The target was 5-formyltetrahydrofolate cyclo-ligase from Gammaproteobacteria.

Target sequence: MNSALKNQLRQSLRARRRQILPDQQHLAAQQLMRRVIKLSAYRRASHIAAYTASDGEISPEYLLRHAGLQKKRCYLPRIHLGGAGQKRMSFQRYYPRQTLRQNRYGIGEPAGLRYCAIAPAQLDIVLLPLAGFDKNGGRLGMGGGFYDRCFAFKKRSAQQKPLLIGIAHHCQEVSALPVDKWDIGLDMIITDRAVIIPKRGRGKA

Starting nanobody, numbered sequentially along the chain: QLQLVESGGGLVQAGGSMRLSCAASRNVTDYIVGWHRQAPGKQRELVAKIYEDVTQYADSVKGRFTISRDNTKNTVYLQMNSLKVEDTAVYYCAAYSLGDSRQYWGQGTQVTVSS

The predicted pose of the binder on its target:
């Protein structure tokens, strides 16, 4: 029941997102960059993971360009199929203007050897795409669970890093979202119009 | 350890104004700092929070309350205008750094709004 409702909502929000015109996407990407670069955590960060925008997602391309000019190291996800069909995600070094190859999901990934990967715990900031969110910081992921599995170690850690920042267009906001116990906690959600700091979902001391 | 001390509470007539202060024992520039309140017999609720220049408010106080901060004094303020009897509560300052599960709380300051 919740799974069917979540899938239906994802379809609706994707349809809404697809209506965004190219010049509106361009402006939204710039607004996203402007909001992220104002953060003290961004200014201090050396290792930043982002994503390749697909299917009308807000693009971090201007942010990645800015990070490169600031001599920060940037990383993009790469999906691996392991033995027995296990799926996992790693973060591979990305250079501006680097050629990307599409994976099985139609998402661009860095080409090259595995030696360019970074351990997830060494990342300072991770920008991850959302399908939806609400104003209290509830979120709806893309349905694959890759980020939740990759950053599950944060549930055991007292360390602040990496900061997990959900990224979406403002039009992907909904009034309320069901909370899933398996979702990783986000530190922040940033859209082209706002910064949202979620309620602390991990027990209030 | 971070210590938080609230001040500025007291008795005020409905429609009046009051400003609460939360003094931190050290720099809180990288902290999320918030005001919570607990009325008698009710659960503690978030009133407002601030992280750098980003503010968020509970719906019940939007347009009436303003959170702000002065990093040179390590102090966060809650300006409360157009006070209502329903605003009567103990107000607590709380802080946590982004990505950290540990929270720090002050002792609270009583705000009483009389009709």
């Amino acid at each position: 029941m919740n799974s069917a409702l979540k899938n239906q909502l994802r379809q609706s929000l994707r349809a809404r997102r697809r209506q965004i015109l190219p010049d509106q996407q361009h402006l939204a990407a710039q607004q996203l960059m402007r909001r992220v670069i104002k953060l003290s955590a961004y200014r201090r960060a050396s290792h930043i993971a982002a994503y390749t925008a697909s299917d009308g997602e807000i693009s971090p391309e201007y942010l990645l360009r800015h990070a490169g000019l600031q001599k920060k190291r940037c990383y993009l996800p790469r999906i691996h199929l392991g033995g027995a069909g296990q799926k996992r995600m790693s973060f591979q070094r990305y250079y501006p203007r680097q050629t990307l190859r599409q994976n099985r999901y139609g998402i661009g990934e860095p080409a090259g050897l595995r030696y360019c990967a970074i351990a997830p715990a060494q990342l300072d900031i991770v920008l991850l795409p959302l399908a939806g969110f609400d104003k209290n910081g509830g979120r709806l992921g893309m349905g694959g669970g890759f980020y939740d599995r990759c950053f599950a170690f944060k549930k055991r850690s007292a360390q602040q890093k990496p900061l997990l920042i959900g990224i979406a267009h403002h039009c992907q906001e909904v009034s309320a979202l069901p909370v899933d116990k398996w979702d990783i906690g986000l530190d922040m959600i940033i859209t082209d119009r706002a910064v949202i700091i979620p309620k602390r979902g991990r027990g209030k001391a | 350890q971070l210590q938080l001390v609230e001040s500025g509470g007291g008795l005020v007539q409905a429609g009046g104004s009051m400003r609460l202060s939360c003094a931190a024992s050290r720099n809180v520039t990288d902290y999320i700092v918030g005001w919570h309140r607990q009325a008698p017999g009710k659960q503690r609720e978030l009133v407002a929070k601030i992280y750098e220049d980003v503010t968020q408010y509970a719906d019940s106080v939007k347009g009436r309350f303003t959170i702000s901060r002065d990093n040179t004094k390590n102090t966060v303020y809650l300006q409360m205008n157009s006070l209502k009897v329903e605003d009567t509560a103990v107000y607590y300052c709380a802080a946590y750094s982004l990505g950290d599960s540990r929270q720090y709380w002050g002792q609270g300051t009583q705000v009483t709004v009389s009709s």

All structures here were modelled rather than measured, so read every effect on binding as a prediction.

## Design 1: Tyr96→Arg

Tyr96, in the binder's CDR3, rested against target Arg200. With arginine in its place, the nanobody was predicted to bind far better, and this design became the incumbent. Arg96 only grazed target Ile197 and Pro198, while binder Gly99 lost its backbone hydrogen bond to target Asp187 and binder Gln103 came away from target Lys204. These contacts did not explain the gain.

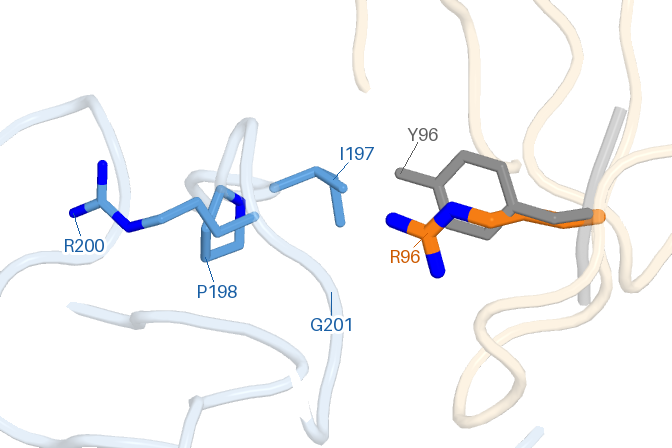
Tyr96→Arg, with the old side chain in gray, the new one in orange, and target Ile197, Pro198, Arg200 and Gly201 in blue. In every panel, a dashed line is a polar contact in that particular model; the description keeps to bonds found in a majority of the models.

## Design 2: Glu52→Asp

Glu52 in CDR2 hydrogen-bonded to both the backbone and the side chain of target Ser40. Shortening it to aspartate gave a poorer predicted binder than the incumbent. Asp52 kept the charge and both kinds of bond, so the cause was not obvious. Glutamate's extra methylene may have let it reach Ser40 with less strain.

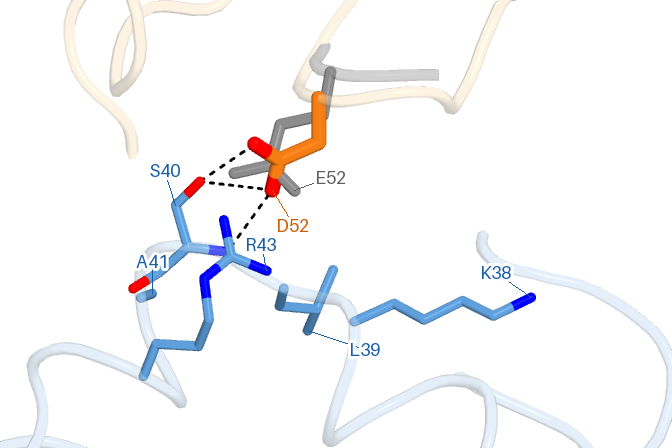
Glu52→Asp beside target Leu39, Ser40 and Ala41.

## Design 3: Leu98→Phe

Leu98 in CDR3 sat against target Leu163, Asp187 and Met188. The predicted effect of phenylalanine here was negative. The ring kept those neighbors and also reached target Ile197, but binder Asp100 lost its packing against target Gln160. A rigid, flat ring probably suited this largely hydrophobic patch less well than leucine, despite touching more of it.

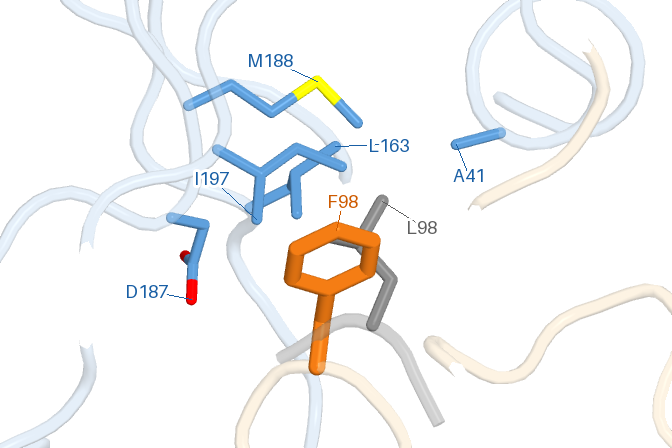
Leu98→Phe among target Leu163, Asp187, Met188 and Ile197.

## Design 4: Ser97→Asp

Ser97 in CDR3 made a hydrogen bond to target Gln160. The aspartate version was predicted to bind far worse. Asp97 still bonded to Gln160 and now leaned on it too, while binder Asp100 stopped doing so. A carboxylate is much more costly to strip of water than a hydroxyl, and this loop lay near target Asp187, so the added charge was a plausible cause.

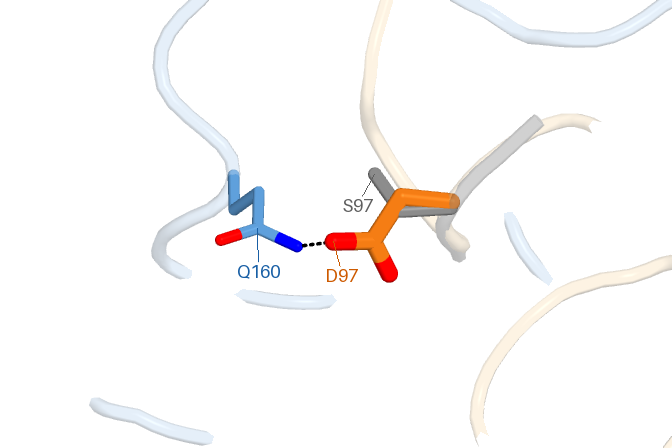
Ser97→Asp next to target Gln160.

## Design 5: Tyr51→Phe and Arg96→His

Tyr51 in CDR2 lay against target Met188 and Ile197, and Arg96 made light contact with target Ile197 and Pro198. Substituting phenylalanine and histidine together had a strongly negative predicted effect. The nanobody could not be placed reliably on the target, leaving no new contacts to interpret. Losing the tyrosine hydroxyl, the arginine side chain or both could have been responsible.

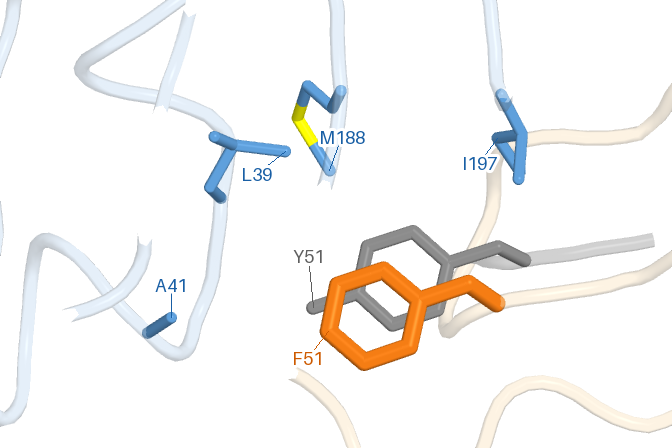
Tyr51→Phe with target Leu39, Ala41, Met188 and Ile197.

## Design 6: Gln56→Tyr

Gln56 in CDR2 packed against target Ile197 and hydrogen-bonded to its backbone. With tyrosine there, the design was predicted to bind worse. Tyr56 lay against target Lys199 instead, and binder Lys49 also lost its bond to the Ile197 backbone. Binder Val54 picked up a contact with Ile197, but packing apparently could not replace the lost hydrogen bonds.

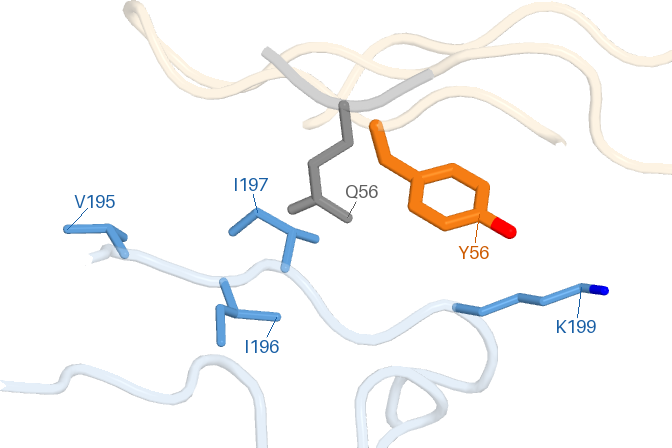
Gln56→Tyr near target Val195, Ile196, Ile197 and Lys199.

## Design 7: Gly99→Tyr

Gly99 in CDR3 skimmed target Gln159, Gln160, Leu163 and Asp187. Tyrosine at this position made a far poorer predicted binder. No dependable binding arrangement emerged, so any reason is tentative: there may have been no room for a large ring, or the loop may have needed backbone angles that glycine adopts easily.

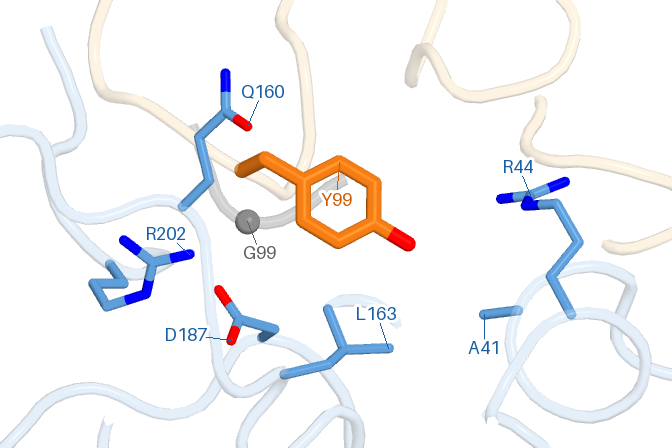
Gly99→Tyr with target residues including Gln160, Leu163 and Asp187.

## Design 8: Ile32→Val and Val54→Ile

Ile32 in CDR1 touched target Ile197, and Val54 in CDR2 touched target Val195. The substitutions removed a carbon from the first and added one to the second. Their predicted effect was positive, and both joined Arg96 in the new incumbent. Each residue kept its partner, which suggested a subtly improved hydrophobic fit, although neither substitution could be credited separately.

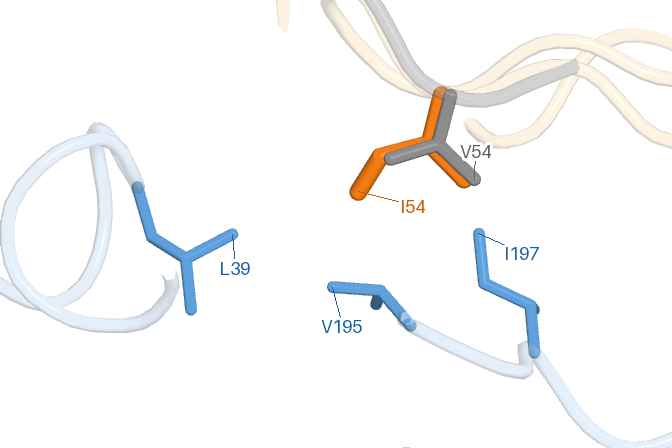
Val54→Ile beside target Leu39, Val195 and Ile197.

## Design 9: Glu52→Arg

In the incumbent, Glu52 nestled against target Ser40 and hydrogen-bonded to its backbone and hydroxyl. After the charge was reversed with arginine, the nanobody was predicted to bind far worse. Its position on the target became uncertain. Arginine cannot accept hydrogen bonds as a carboxylate does, and nearby target Lys38 and Arg43 may have repelled it.

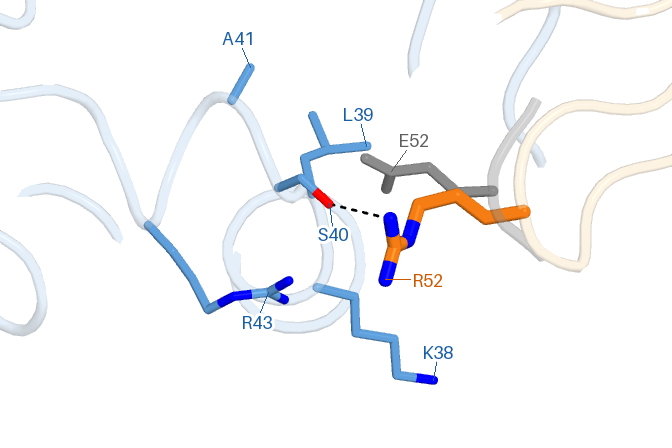
Glu52→Arg near target Lys38, Ser40 and Arg43.

## Design 10: Asp100→Gly

Asp100 in CDR3 now only brushed target Gln160. Removing its side chain gave a better predicted binder, so Gly100 was carried forward. Glycine touched Gln160 just as lightly, and binder Leu98 no longer packed against target Asp187. With no new contact to explain it, the benefit may have come from shedding a poorly paired negative charge, consistent with the cost of aspartate at binder position 97.

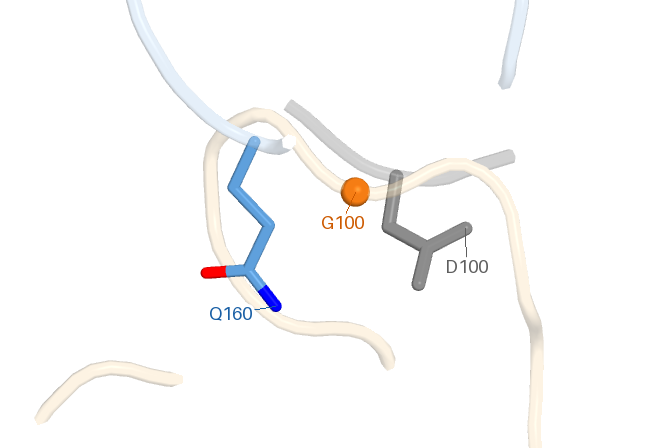
Asp100→Gly next to target Gln160.

## Design 11: Lys49→Phe and Tyr51→Trp

Lys49 in CDR2 lay along target Ile197 and hydrogen-bonded to the backbones of Ile197 and Pro198, while Tyr51 covered target Met188 and Ile197. The predicted effect of introducing phenylalanine and tryptophan was strongly negative.

Phe49 lost the hydrogen bonds and met target Lys199, as did binder Leu46. Trp51 kept the tyrosine's partners and added target Ala41. Binder Arg96 moved from target Arg200 to Gly201, and binder Leu98 regained target Asp187. Losing the lysine's backbone bonds was a likely cost, though the bulkier tryptophan could also have contributed.

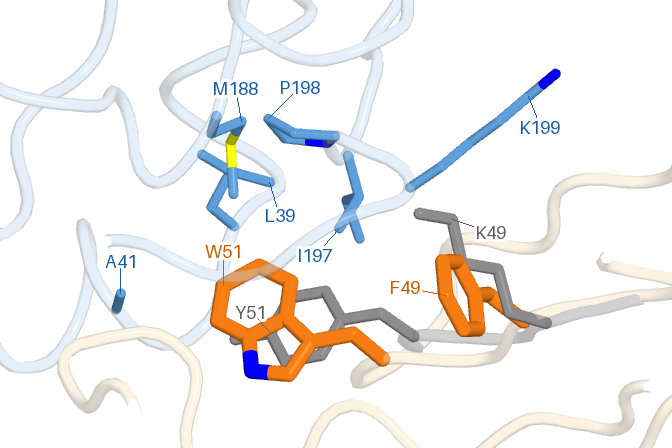
Lys49→Phe and Tyr51→Trp with target Ala41, Met188, Ile197, Pro198 and Lys199.

## Design 12: Tyr51→Phe and Ile54→Leu

Tyr51 contacted target Met188 and Ile197, and Ile54 contacted target Val195. Changing them to phenylalanine and leucine produced a far poorer predicted binder. Both kept their partners and binder Leu98 picked up target Asp187, but binder Gln56 lost its packing and backbone hydrogen bond with target Ile197. Either substitution could have nudged CDR2 enough to disturb that neighbor.

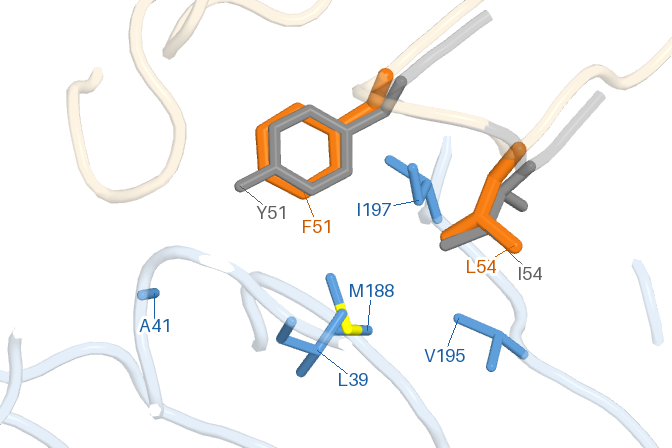
Tyr51→Phe and Ile54→Leu beside target Met188, Val195 and Ile197.

## Design 13: Tyr51→Val and Leu98→His

Tyr51 and Leu98 shared target Met188, with the former also touching target Ile197 and the latter target Leu163. With valine and histidine in their places, the design was predicted to bind far worse. The modelled complex was too uncertain to read contacts from. Shrinking one side chain and making the other polar probably undermined the same hydrophobic patch, in unknown proportions.

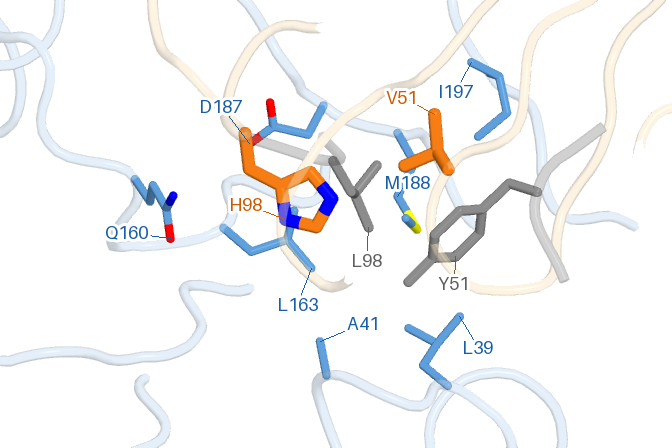
Tyr51→Val and Leu98→His among target Leu163, Asp187, Met188 and Ile197.

## Design 14: Leu98→Phe and Gly100→Arg

Leu98 rested on target Leu163 and Met188, and Gly100 was just within reach of target Gln160. Phenylalanine and arginine together had a large negative predicted effect. Phe98 added target Asp187 to its neighbors, Arg100 merely grazed target Ala158, and binder Lys62 came close to the like-charged target Lys135. Phenylalanine had already been unfavorable in an earlier incumbent, and the arginine or the lysine repulsion may have added to the penalty.

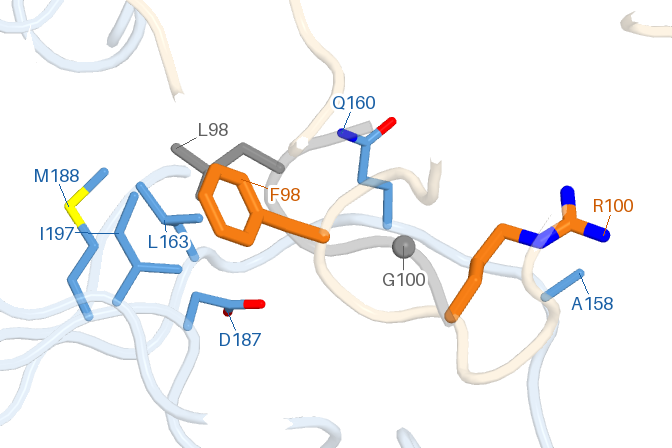
Leu98→Phe and Gly100→Arg with target Ala158, Gln160, Leu163, Asp187 and Met188.

## Design 15: Gln56→Met

Gln56 lay against target Ile196 and Ile197 and bonded to the Ile197 backbone. Methionine, similar in length but nonpolar, made a poorer predicted binder. The nanobody shifted, bringing Met56 and binder Leu46 onto target Lys199. Binder Lys49 traded its hold on Ile197 for a bond to the Lys199 backbone, and binder Arg96 lost its bond to target Pro198. As with tyrosine here, the result suggested that glutamine's amide helped keep CDR2 aligned.

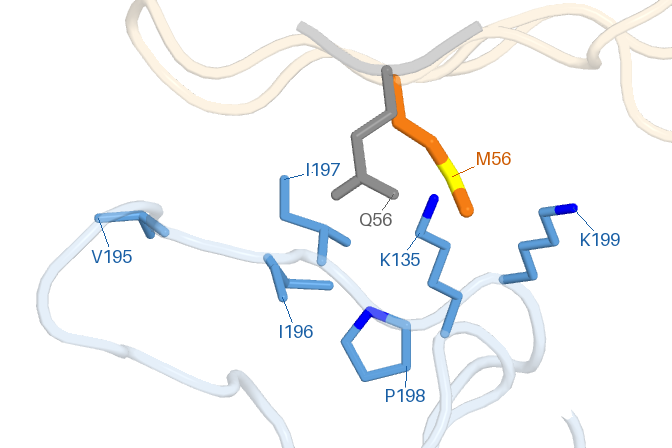
Gln56→Met along target Ile196, Ile197, Pro198 and Lys199.

## Design 16: Leu98→Val

Leu98 bridged target Leu163 and Met188. When it was trimmed to valine, the predicted effect was negative. Val98 retained Leu163 but no longer reached Met188. Since the larger phenylalanine had also fared worse, the patch seemed to prefer leucine's particular length and shape.

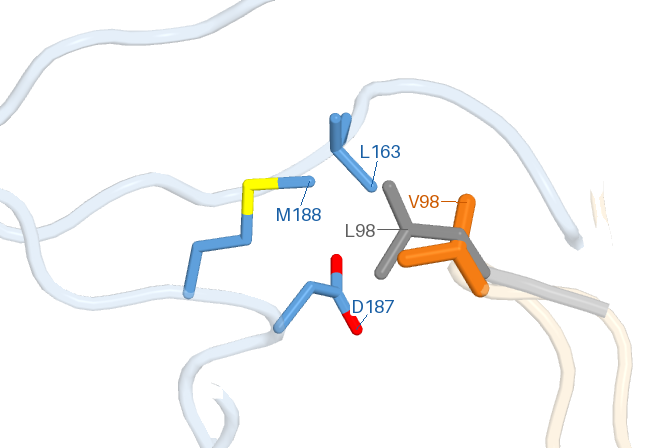
Leu98→Val near target Leu163, Asp187 and Met188.

## Design 17: Arg96→Tyr

By this stage, Arg96 hydrogen-bonded to the backbone of target Pro198 and lay against target Arg200. Restoring the original tyrosine left predicted binding about the same, and the incumbent stayed. Tyr96 contacted Arg200 without the hydrogen bond, while binder Leu98 exchanged target Met188 for Asp187. Arginine's large early advantage thus seemed to depend on its surroundings, which had since changed at binder positions 32, 54 and 100.

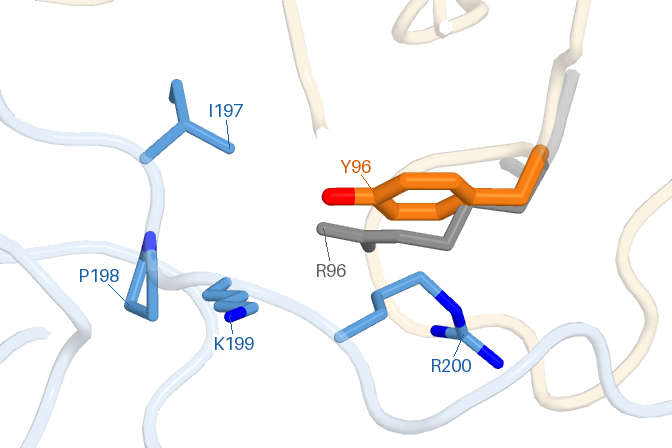
Arg96→Tyr beside target Ile197, Pro198, Lys199 and Arg200.

## Design 18: Gly100→Leu

Gly100 had only a glancing contact with target Gln160. The predicted effect of leucine was roughly neutral, so glycine was retained. Leu100 packed against target Ala158 and Gln160, and binder Leu98 gained a backbone hydrogen bond to Gln160 and contact with target Asp187, all without a net benefit. That two such different residues fared alike suggested that removing aspartate had mattered more than glycine's flexibility.

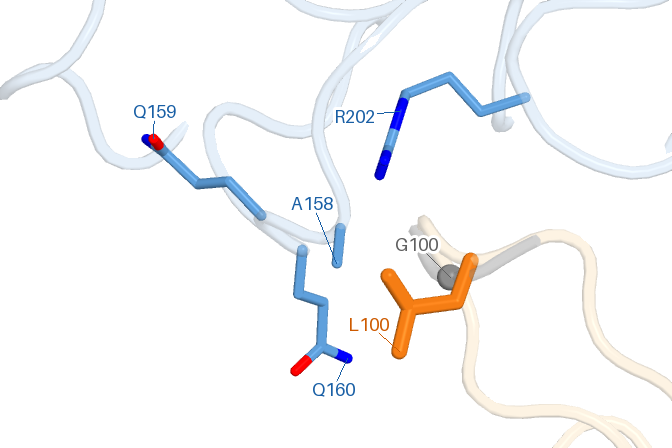
Gly100→Leu with target Ala158, Gln159 and Gln160.

## The resulting nanobody

The best overall was design 10, which carried Ile32→Val, Val54→Ile, Tyr96→Arg and Asp100→Gly. It was predicted to bind far better than the starting nanobody, with moderate confidence in the modelled interface.

Final sequence: QLQLVESGGGLVQAGGSMRLSCAASRNVTDYVVGWHRQAPGKQRELVAKIYEDITQYADSVKGRFTISRDNTKNTVYLQMNSLKVEDTAVYYCAARSLGGSRQYWGQGTQVTVSS

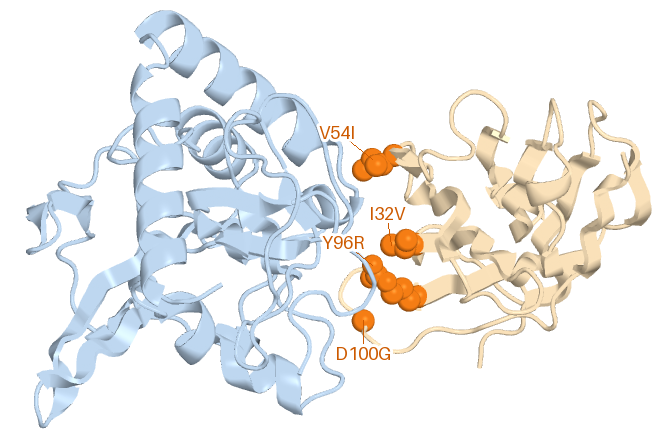
The whole final complex, with the target in pale blue, the binder in pale orange and the side chains that differ from the start as orange spheres.

The predictions favored a binder that held the target loop from Val195 to Arg200 by both its backbone and its side chains. Binder Lys49 and Gln56 supplied hydrogen bonds to that backbone, while Val32, Tyr51 and Ile54 provided hydrophobic packing. Binder Leu98 extended the packing onto target Leu163 and Met188, and was preferred to both phenylalanine and valine. Every design that changed Lys49 or Tyr51 was predicted to bind far worse, so keeping them is prudent, although neither was changed alone.

Acidic side chains suited one part of the site: binder Asp30 formed a salt bridge with target Arg44, and binder Glu52 was favored over aspartate or arginine opposite target Ser40. In CDR3, the predictions instead favored serine at 97, glycine at 99 and an uncharged residue at 100, with arginine or tyrosine acceptable at 96 in the final background. They argued against aspartate at 97 or 100, a positive charge at 52, large rings at 98 or 99, and giving up hydrogen bonds to the target backbone for extra hydrophobic contact.